# Antibody Fv variants against a DUF6908 domain-containing protein

The starting design is an antibody Fv that meets its target, a DUF6908 domain-containing protein, with both heavy and light chains.

Starting design: VH: QVQLVQSGAEVKKPGASVKVSCKAFGYNLNRSVLHWVRQAPGQGLEWVGWIFPFNDATNYAQKFQGRVTMTRDTSISTAYMELSRLRSDDTAVYYCARMIGFDYEPYIWGQGTMVTVSS VL: DIQMTQSPSSVSASVGDRVTIACRASESVIYRLNWYQQRPGKAPQLLIYAASSLQSGVPSRFSGSGSGTDFTLTINSLQPEDFATYYCQQKRGGSSTFGGGTKLEIK

Target: MQTILHILKSAGGWNPGLSLTIDNAPYMPLVIEALDELGPCGLPALSVAHYGEQNGDLMRDPEMCFELSLAGSIADLNPFYYRNDYIGCEQWSRFITGTDYAYVCNLHRQHVSFAKVWDRNLQSQGFAEAFEQQRKQAA

Predicted structure:
Amino acid sequence: MQTILHILKSAGGWNPGLSLTIDNAPYMPLVIEALDELGPCGLPALSVAHYGEQNGDLMRDPEMCFELSLAGSIADLNPFYYRNDYIGCEQWSRFITGTDYAYVCNLHRQHVSFAKVWDRNLQSQGFAEAFEQQRKQAA
Amino acid sequence: QVQLVQSGAEVKKPGASVKVSCKAFGYNLNRSVLHWVRQAPGQGLEWVGWIFPFNDATNYAQKFQGRVTMTRDTSISTAYMELSRLRSDDTAVYYCARMIGFDYEPYIWGQGTMVTVSS
Amino acid sequence: DIQMTQSPSSVSASVGDRVTIACRASESVIYRLNWYQQRPGKAPQLLIYAASSLQSGVPSRFSGSGSGTDFTLTINSLQPEDFATYYCQQKRGGSSTFGGGTKLEIK
């Protein structure tokens, strides 16, 4: 999710209160929020989502949750959660059960692959540029 | 398995300070956002704030800003909430809690610490 | 701070009744909303997280619905142990706010 990492850098980095809504008509708004809990490996975590609407209800389409790794100058987003309310799908590719770390290898690979496709779409749709425009107008 | 054990009840006079402790057992406090919540007798729950383990960042509810300080000592797995310039309406049970939104993370509250402020 | 308005403040009901409790946020919390049950003298217990997800070990007669600003907790076929106080809590944007509570009493 390089587009998300770029947006995070422009917003001043991850912080426990981060909450961004990026409008980019005609595309669904992109919502990026810090989670108030750490991810399964004890790292800062965030939610990235598009929300649709069905009969007045917000529908995750989709939501993914990622751990943020900041090893020196290198940033990376490692998925652990996917949800899509239109298809009734909720998936945990990495999680804690008791004190044990669980890693569902094939599902995690699918989450990584989906995130790469999603990133290409976000980049081509201009979400990073839309965020910069939004920041300048709010000033 | 996972427990949060709080310090005992306290009686204070108006204008004093109180420091409530919260000791974690069976879990690494360095991996948990710890919330503090209070409840006055016969009243509802009130969020006081949290302390974030990654960088000790804090966030306090507006009404406590300037009067509350949340800290931790990871060497003894203990978090603290200090409330200064106490008033009679600060009389409440104070809870520390791990508030987890995911099914497989531990969700626990401490037993509560009664703080009574009276003249 | 996001304000949470919870209604009603109290409900009288009988065992077997269906009860609904409403919670409204002053601005969208999307689905970042929890429901808690609190018995007298006890710490609160989580019932529902993420607006509609049932916490492990919670009976299926409890359900949550809603998103954005308007949320509902429903208890189908009340049991004697369900007479308690219920709170909603928003957890969006690094802050948290509880609703004022709903006391559920035996009729």

Nothing was tested at the bench, so all structures and changes in binding are computed predictions. Numbering is sequential along each chain.

Heavy W50, F52, P53 and F54 cover a patch formed by target W14, P16, L38 and P44, while heavy F102 and Y104 lie against target W92. Light R32, K91 and R92 form salt bridges with the target's acidic E33, D36 and E63. Each design is made from and compared with the reference, the best design so far, initially the starting one.

## Heavy P to F at position 53, light K to R at position 91

Heavy P53 rests on target L38, and light K91 pairs with target D36. With both edits, the design ranks worse. It has no reliable pose, so contacts cannot show which edit is responsible.

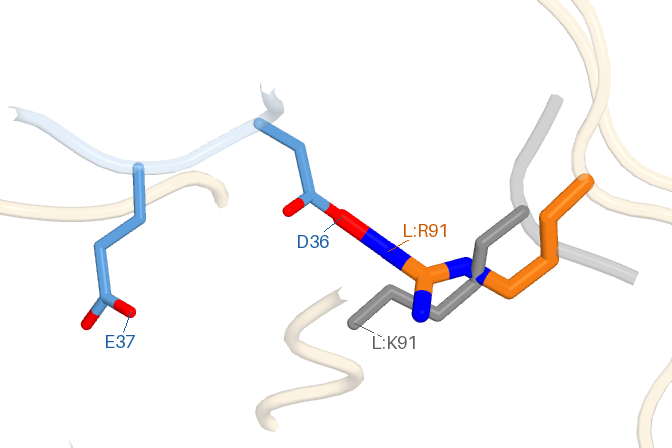
Light K to R at position 91 near target D36 and E37, with the old side chain gray, the new orange and the target blue. The close-ups each come from a single predicted structure, whose polar contacts are dashed; the text counts only contacts that most of the models share.

## Heavy R to L at position 31

Heavy R31 donates a hydrogen bond to the backbone of target P40. Leucine here makes a far poorer predicted binder, with no dependable pose. Its nonpolar side chain cannot make that bond, which may explain the loss.

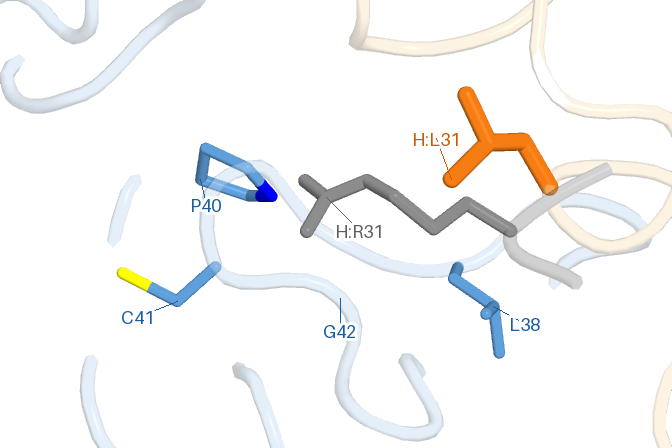
Heavy R to L at position 31, beside target L38 and P40.

## Heavy R to M at position 31 and M to Y at position 99

Heavy R31 bonds to target P40, while heavy M99 only grazes target E37. The design comes out far behind in the prediction and cannot be placed reliably. Methionine also lacks a side-chain donor, though the bulky tyrosine may contribute.

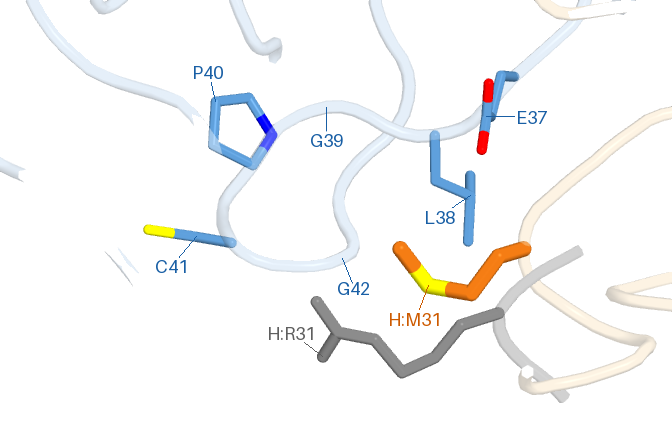
Heavy R to M at position 31, along target E37 through G42.

## Heavy R to F at position 31

An aromatic ring replaces heavy R31, the partner of the target P40 backbone. The edit is predicted to be very harmful. The pose is uncertain, but bulk appears to be no substitute for a polar tip.

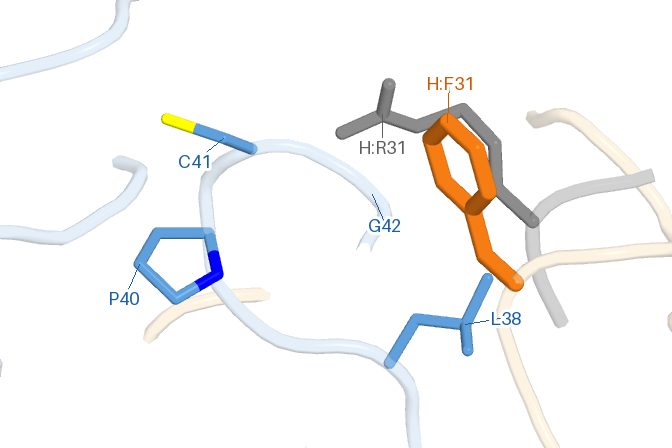
Heavy R to F at position 31, near target L38 and P40.

## Heavy Y to P at position 104, light G to S at position 94

Heavy Y104 lies against target W92, F95 and I96, and light G94 brushes target P16 and G17. This design ranks far better and becomes the reference, carrying both edits forward.

Heavy P104 only grazes target W92, as light S94 does target G17, but the pose shifts. Heavy R31 trades its bond to target P40 for bonds to the backbone of L38 and G39. Heavy F54 leaves target P44, and light R32 loses its bond to target S47. Proline may shape the heavy loop for a better overall fit, although neither edit is tested alone.

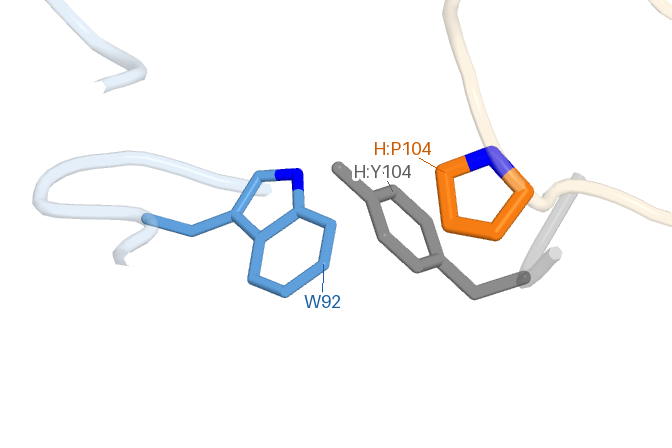
Heavy Y to P at position 104 near target W92, with the old binder overlaid on the new pose.

## Heavy G to M at position 101

In the reference, heavy G101 makes slight contact with target D36. Methionine here comes out behind in the prediction. It finds no stable partner, while heavy R98 loses a salt bridge to target E37 and heavy R31 loses one bond to target L38. The loop may need glycine's small size or flexibility.

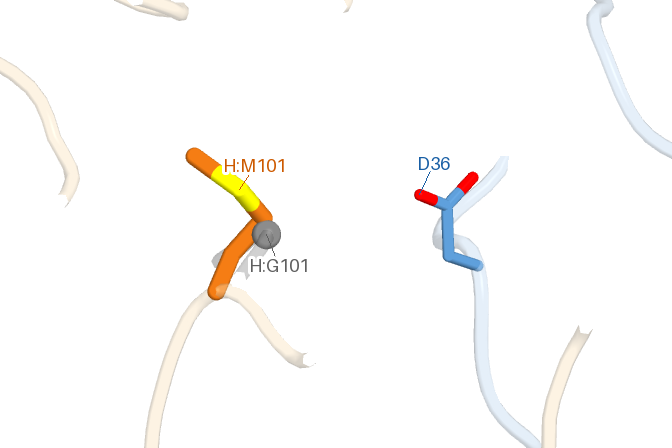
Heavy G to M at position 101, beside target D36.

## Heavy R to F at position 31, light I to N at position 30

Heavy R31 now bonds to the backbone of target L38 and G39, and light I30 rests on target V31. Replacing both gives a far poorer predicted binder with no trustworthy pose. Phenylalanine was already unfavorable alone, so asparagine's share is unknown.

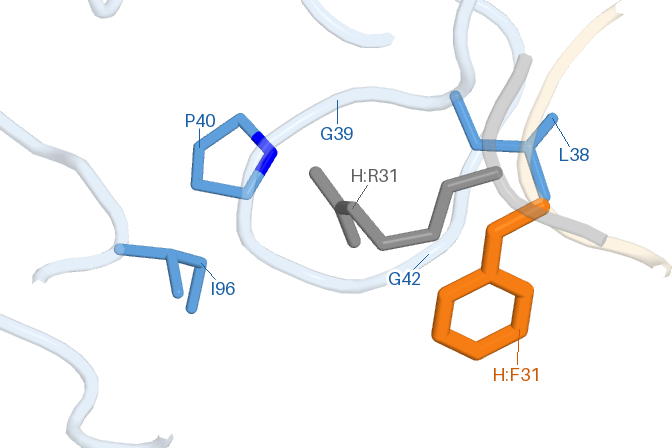
Heavy R to F at position 31, near target L38, G39 and I96.

## Heavy R to Y at position 98 and F to R at position 102

Heavy R98 forms a salt bridge with target E37, and heavy F102 sits against target L35. Together the edits are predicted to be harmful. Heavy Y98 holds no steady contact, while heavy R102 pairs with target E63. The new salt bridge probably fails to repay the loss of the old one and of the aromatic packing.

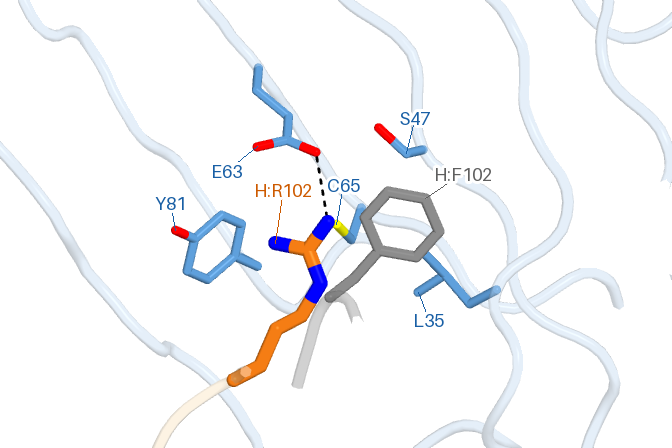
Heavy F to R at position 102 near target L35, E63 and Y81, with the old binder overlaid on the new pose.

## Light K to T at position 91 and G to Q at position 93

Light K91 pairs with target D36, and light G93 skims target G17 and S19. The design ranks far worse, and no reliable pose emerges. Removing the charge, crowding the glycine site, or both could be responsible.

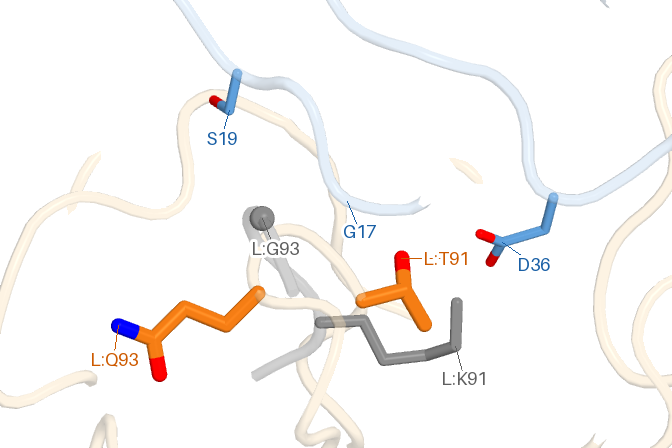
Light K to T at position 91 and G to Q at position 93, near target G17, S19 and D36.

## Light R to G at position 32

Light R32 forms a salt bridge with target E33. Glycine here leaves the design far behind in the prediction. It makes no lasting target contact, and although heavy F102 gains target F80, the missing charge pair likely matters much more.

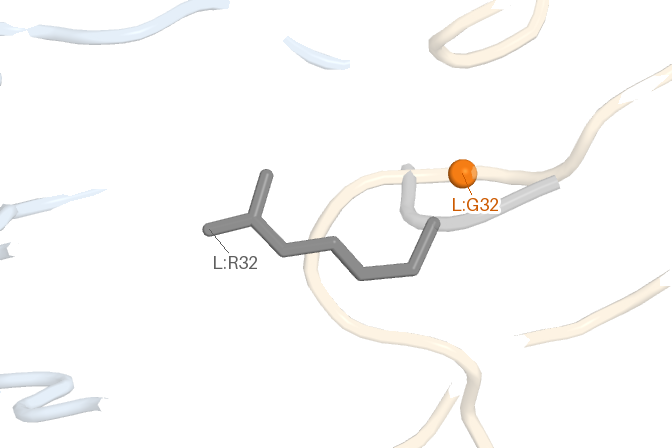
Light R to G at position 32, with the old binder overlaid on the new pose and no target residue close enough to draw.

## Heavy F to Y at position 54, light A to D at position 50

Heavy F54 lies on target L38, and light A50 just reaches target R60. The result is a better predicted binder, and both edits join the reference.

Heavy Y54 spans target L38 and P44, heavy F102 gains contact with target E37, and light D50 still only grazes target R60. Broader packing by tyrosine or attraction between aspartate and arginine could each help; the two are not separated.

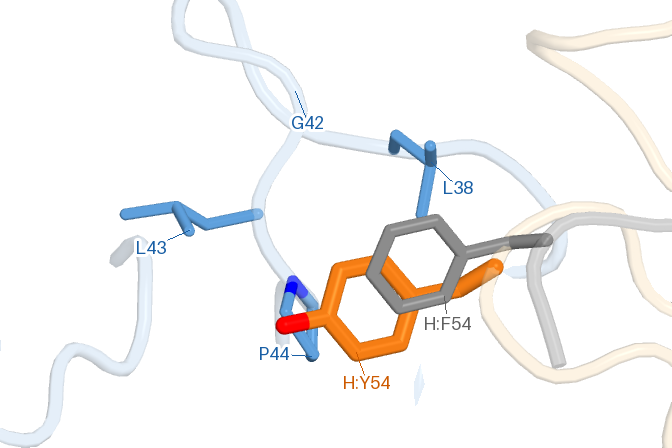
Heavy F to Y at position 54, beside target L38 and P44.

## Heavy Y to L at position 54, light G to L at position 93

Heavy Y54 covers target L38 and P44, while light G93 lightly touches target G17 and S19. With two leucines, the design ranks far worse. Heavy L54 keeps only target L38, light L93 grazes target G17, and heavy R31 and F102 each lose a hydrogen bond. Losing the ring may matter, as may enlarging light G93, which also accompanied a large drop with glutamine.

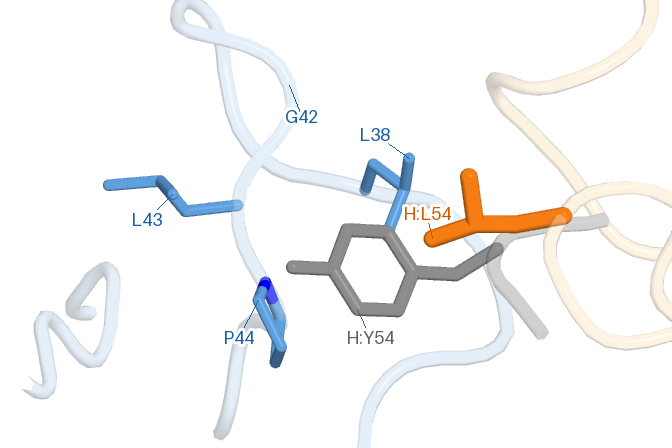
Heavy Y to L at position 54, beside target L38 and P44.

## Heavy R to K at position 31, light I to Q at position 30

Heavy R31 bonds to target L38 and G39, and light I30 contacts target V31. These edits are predicted to be very harmful, leaving the pose unresolved. Lysine keeps the charge but lacks arginine's forked donor group, while glutamine makes a nonpolar contact site polar. Either could account for the drop.

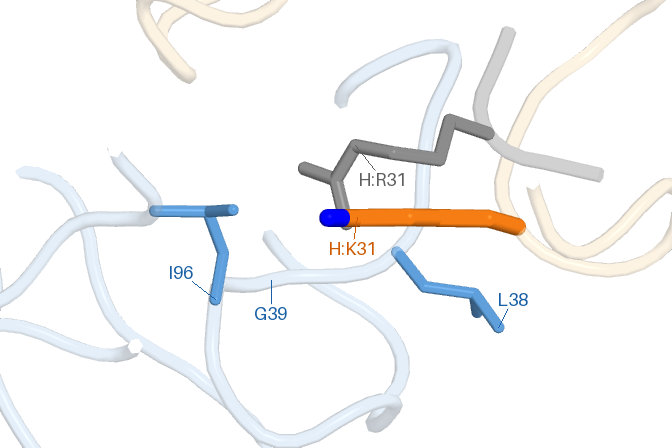
Heavy R to K at position 31, near target L38, G39 and I96.

## Heavy R to N at position 31

Heavy R31 engages target L38 through its backbone, and target L38 and G39 through its side chain. Asparagine here ranks worse. The pose and the bond between backbones survive, but both side-chain bonds disappear, as does heavy F102's backbone bond to target D36. Asparagine is polar but probably too short.

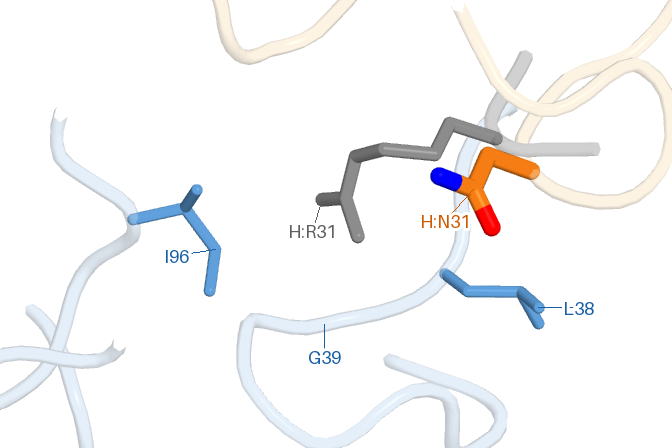
Heavy R to N at position 31, near target L38, G39 and I96.

## Heavy V to M at position 33

Heavy V33 rests against target D36, and their backbones share a hydrogen bond. Methionine comes out ahead in the prediction and enters the reference. It keeps the same contacts, so they do not explain the gain; its longer, flexible side chain may fill the space better.

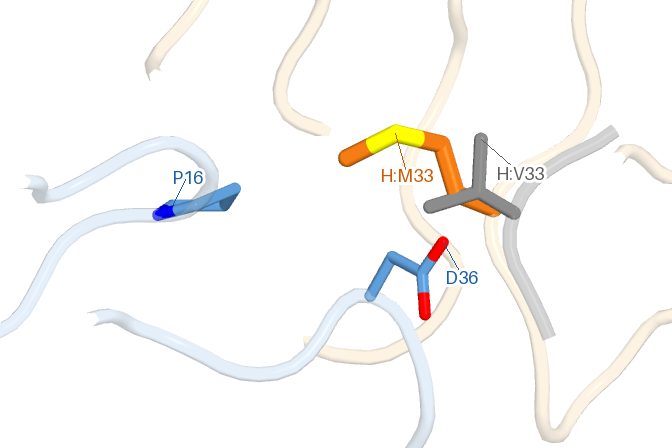
Heavy V to M at position 33, near target P16 and D36.

## The final design and what the predictions favor

The best design overall carries heavy M33, Y54 and P104 with light D50 and S94. It ranks far better than the start, and its interface is predicted with confidence.

Final design: VH: QVQLVQSGAEVKKPGASVKVSCKAFGYNLNRSMLHWVRQAPGQGLEWVGWIFPYNDATNYAQKFQGRVTMTRDTSISTAYMELSRLRSDDTAVYYCARMIGFDPEPYIWGQGTMVTVSS VL: DIQMTQSPSSVSASVGDRVTIACRASESVIYRLNWYQQRPGKAPQLLIYDASSLQSGVPSRFSGSGSGTDFTLTINSLQPEDFATYYCQQKRGSSSTFGGGTKLEIK

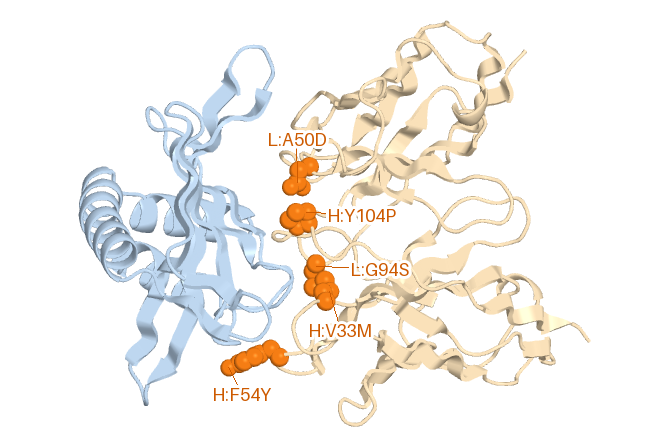
The final complex, with the target pale blue, the binder pale orange and side chains that differ from the start as orange spheres.

The predictions favor arginine at heavy position 31, long enough to hydrogen bond to the backbone of target L38 and G39. They also favor positive charges facing the target's acids: light R32 with target E33 most clearly, and, judging from paired edits, light K91 with target D36 and heavy R98 with target E37.

Aromatic side chains supply much of the modelled packing. Heavy W50, F52 and Y54 cover target W14, P16, L38 and P44, while heavy F102 sits among target L35, C65, Y81 and W92. Methionine is preferred to valine at heavy position 33, and heavy position 104 needs no aromatic ring.

The predictions argue against replacing heavy R31, removing those salt bridges, or adding bulk at heavy G101 and, less certainly, light G93.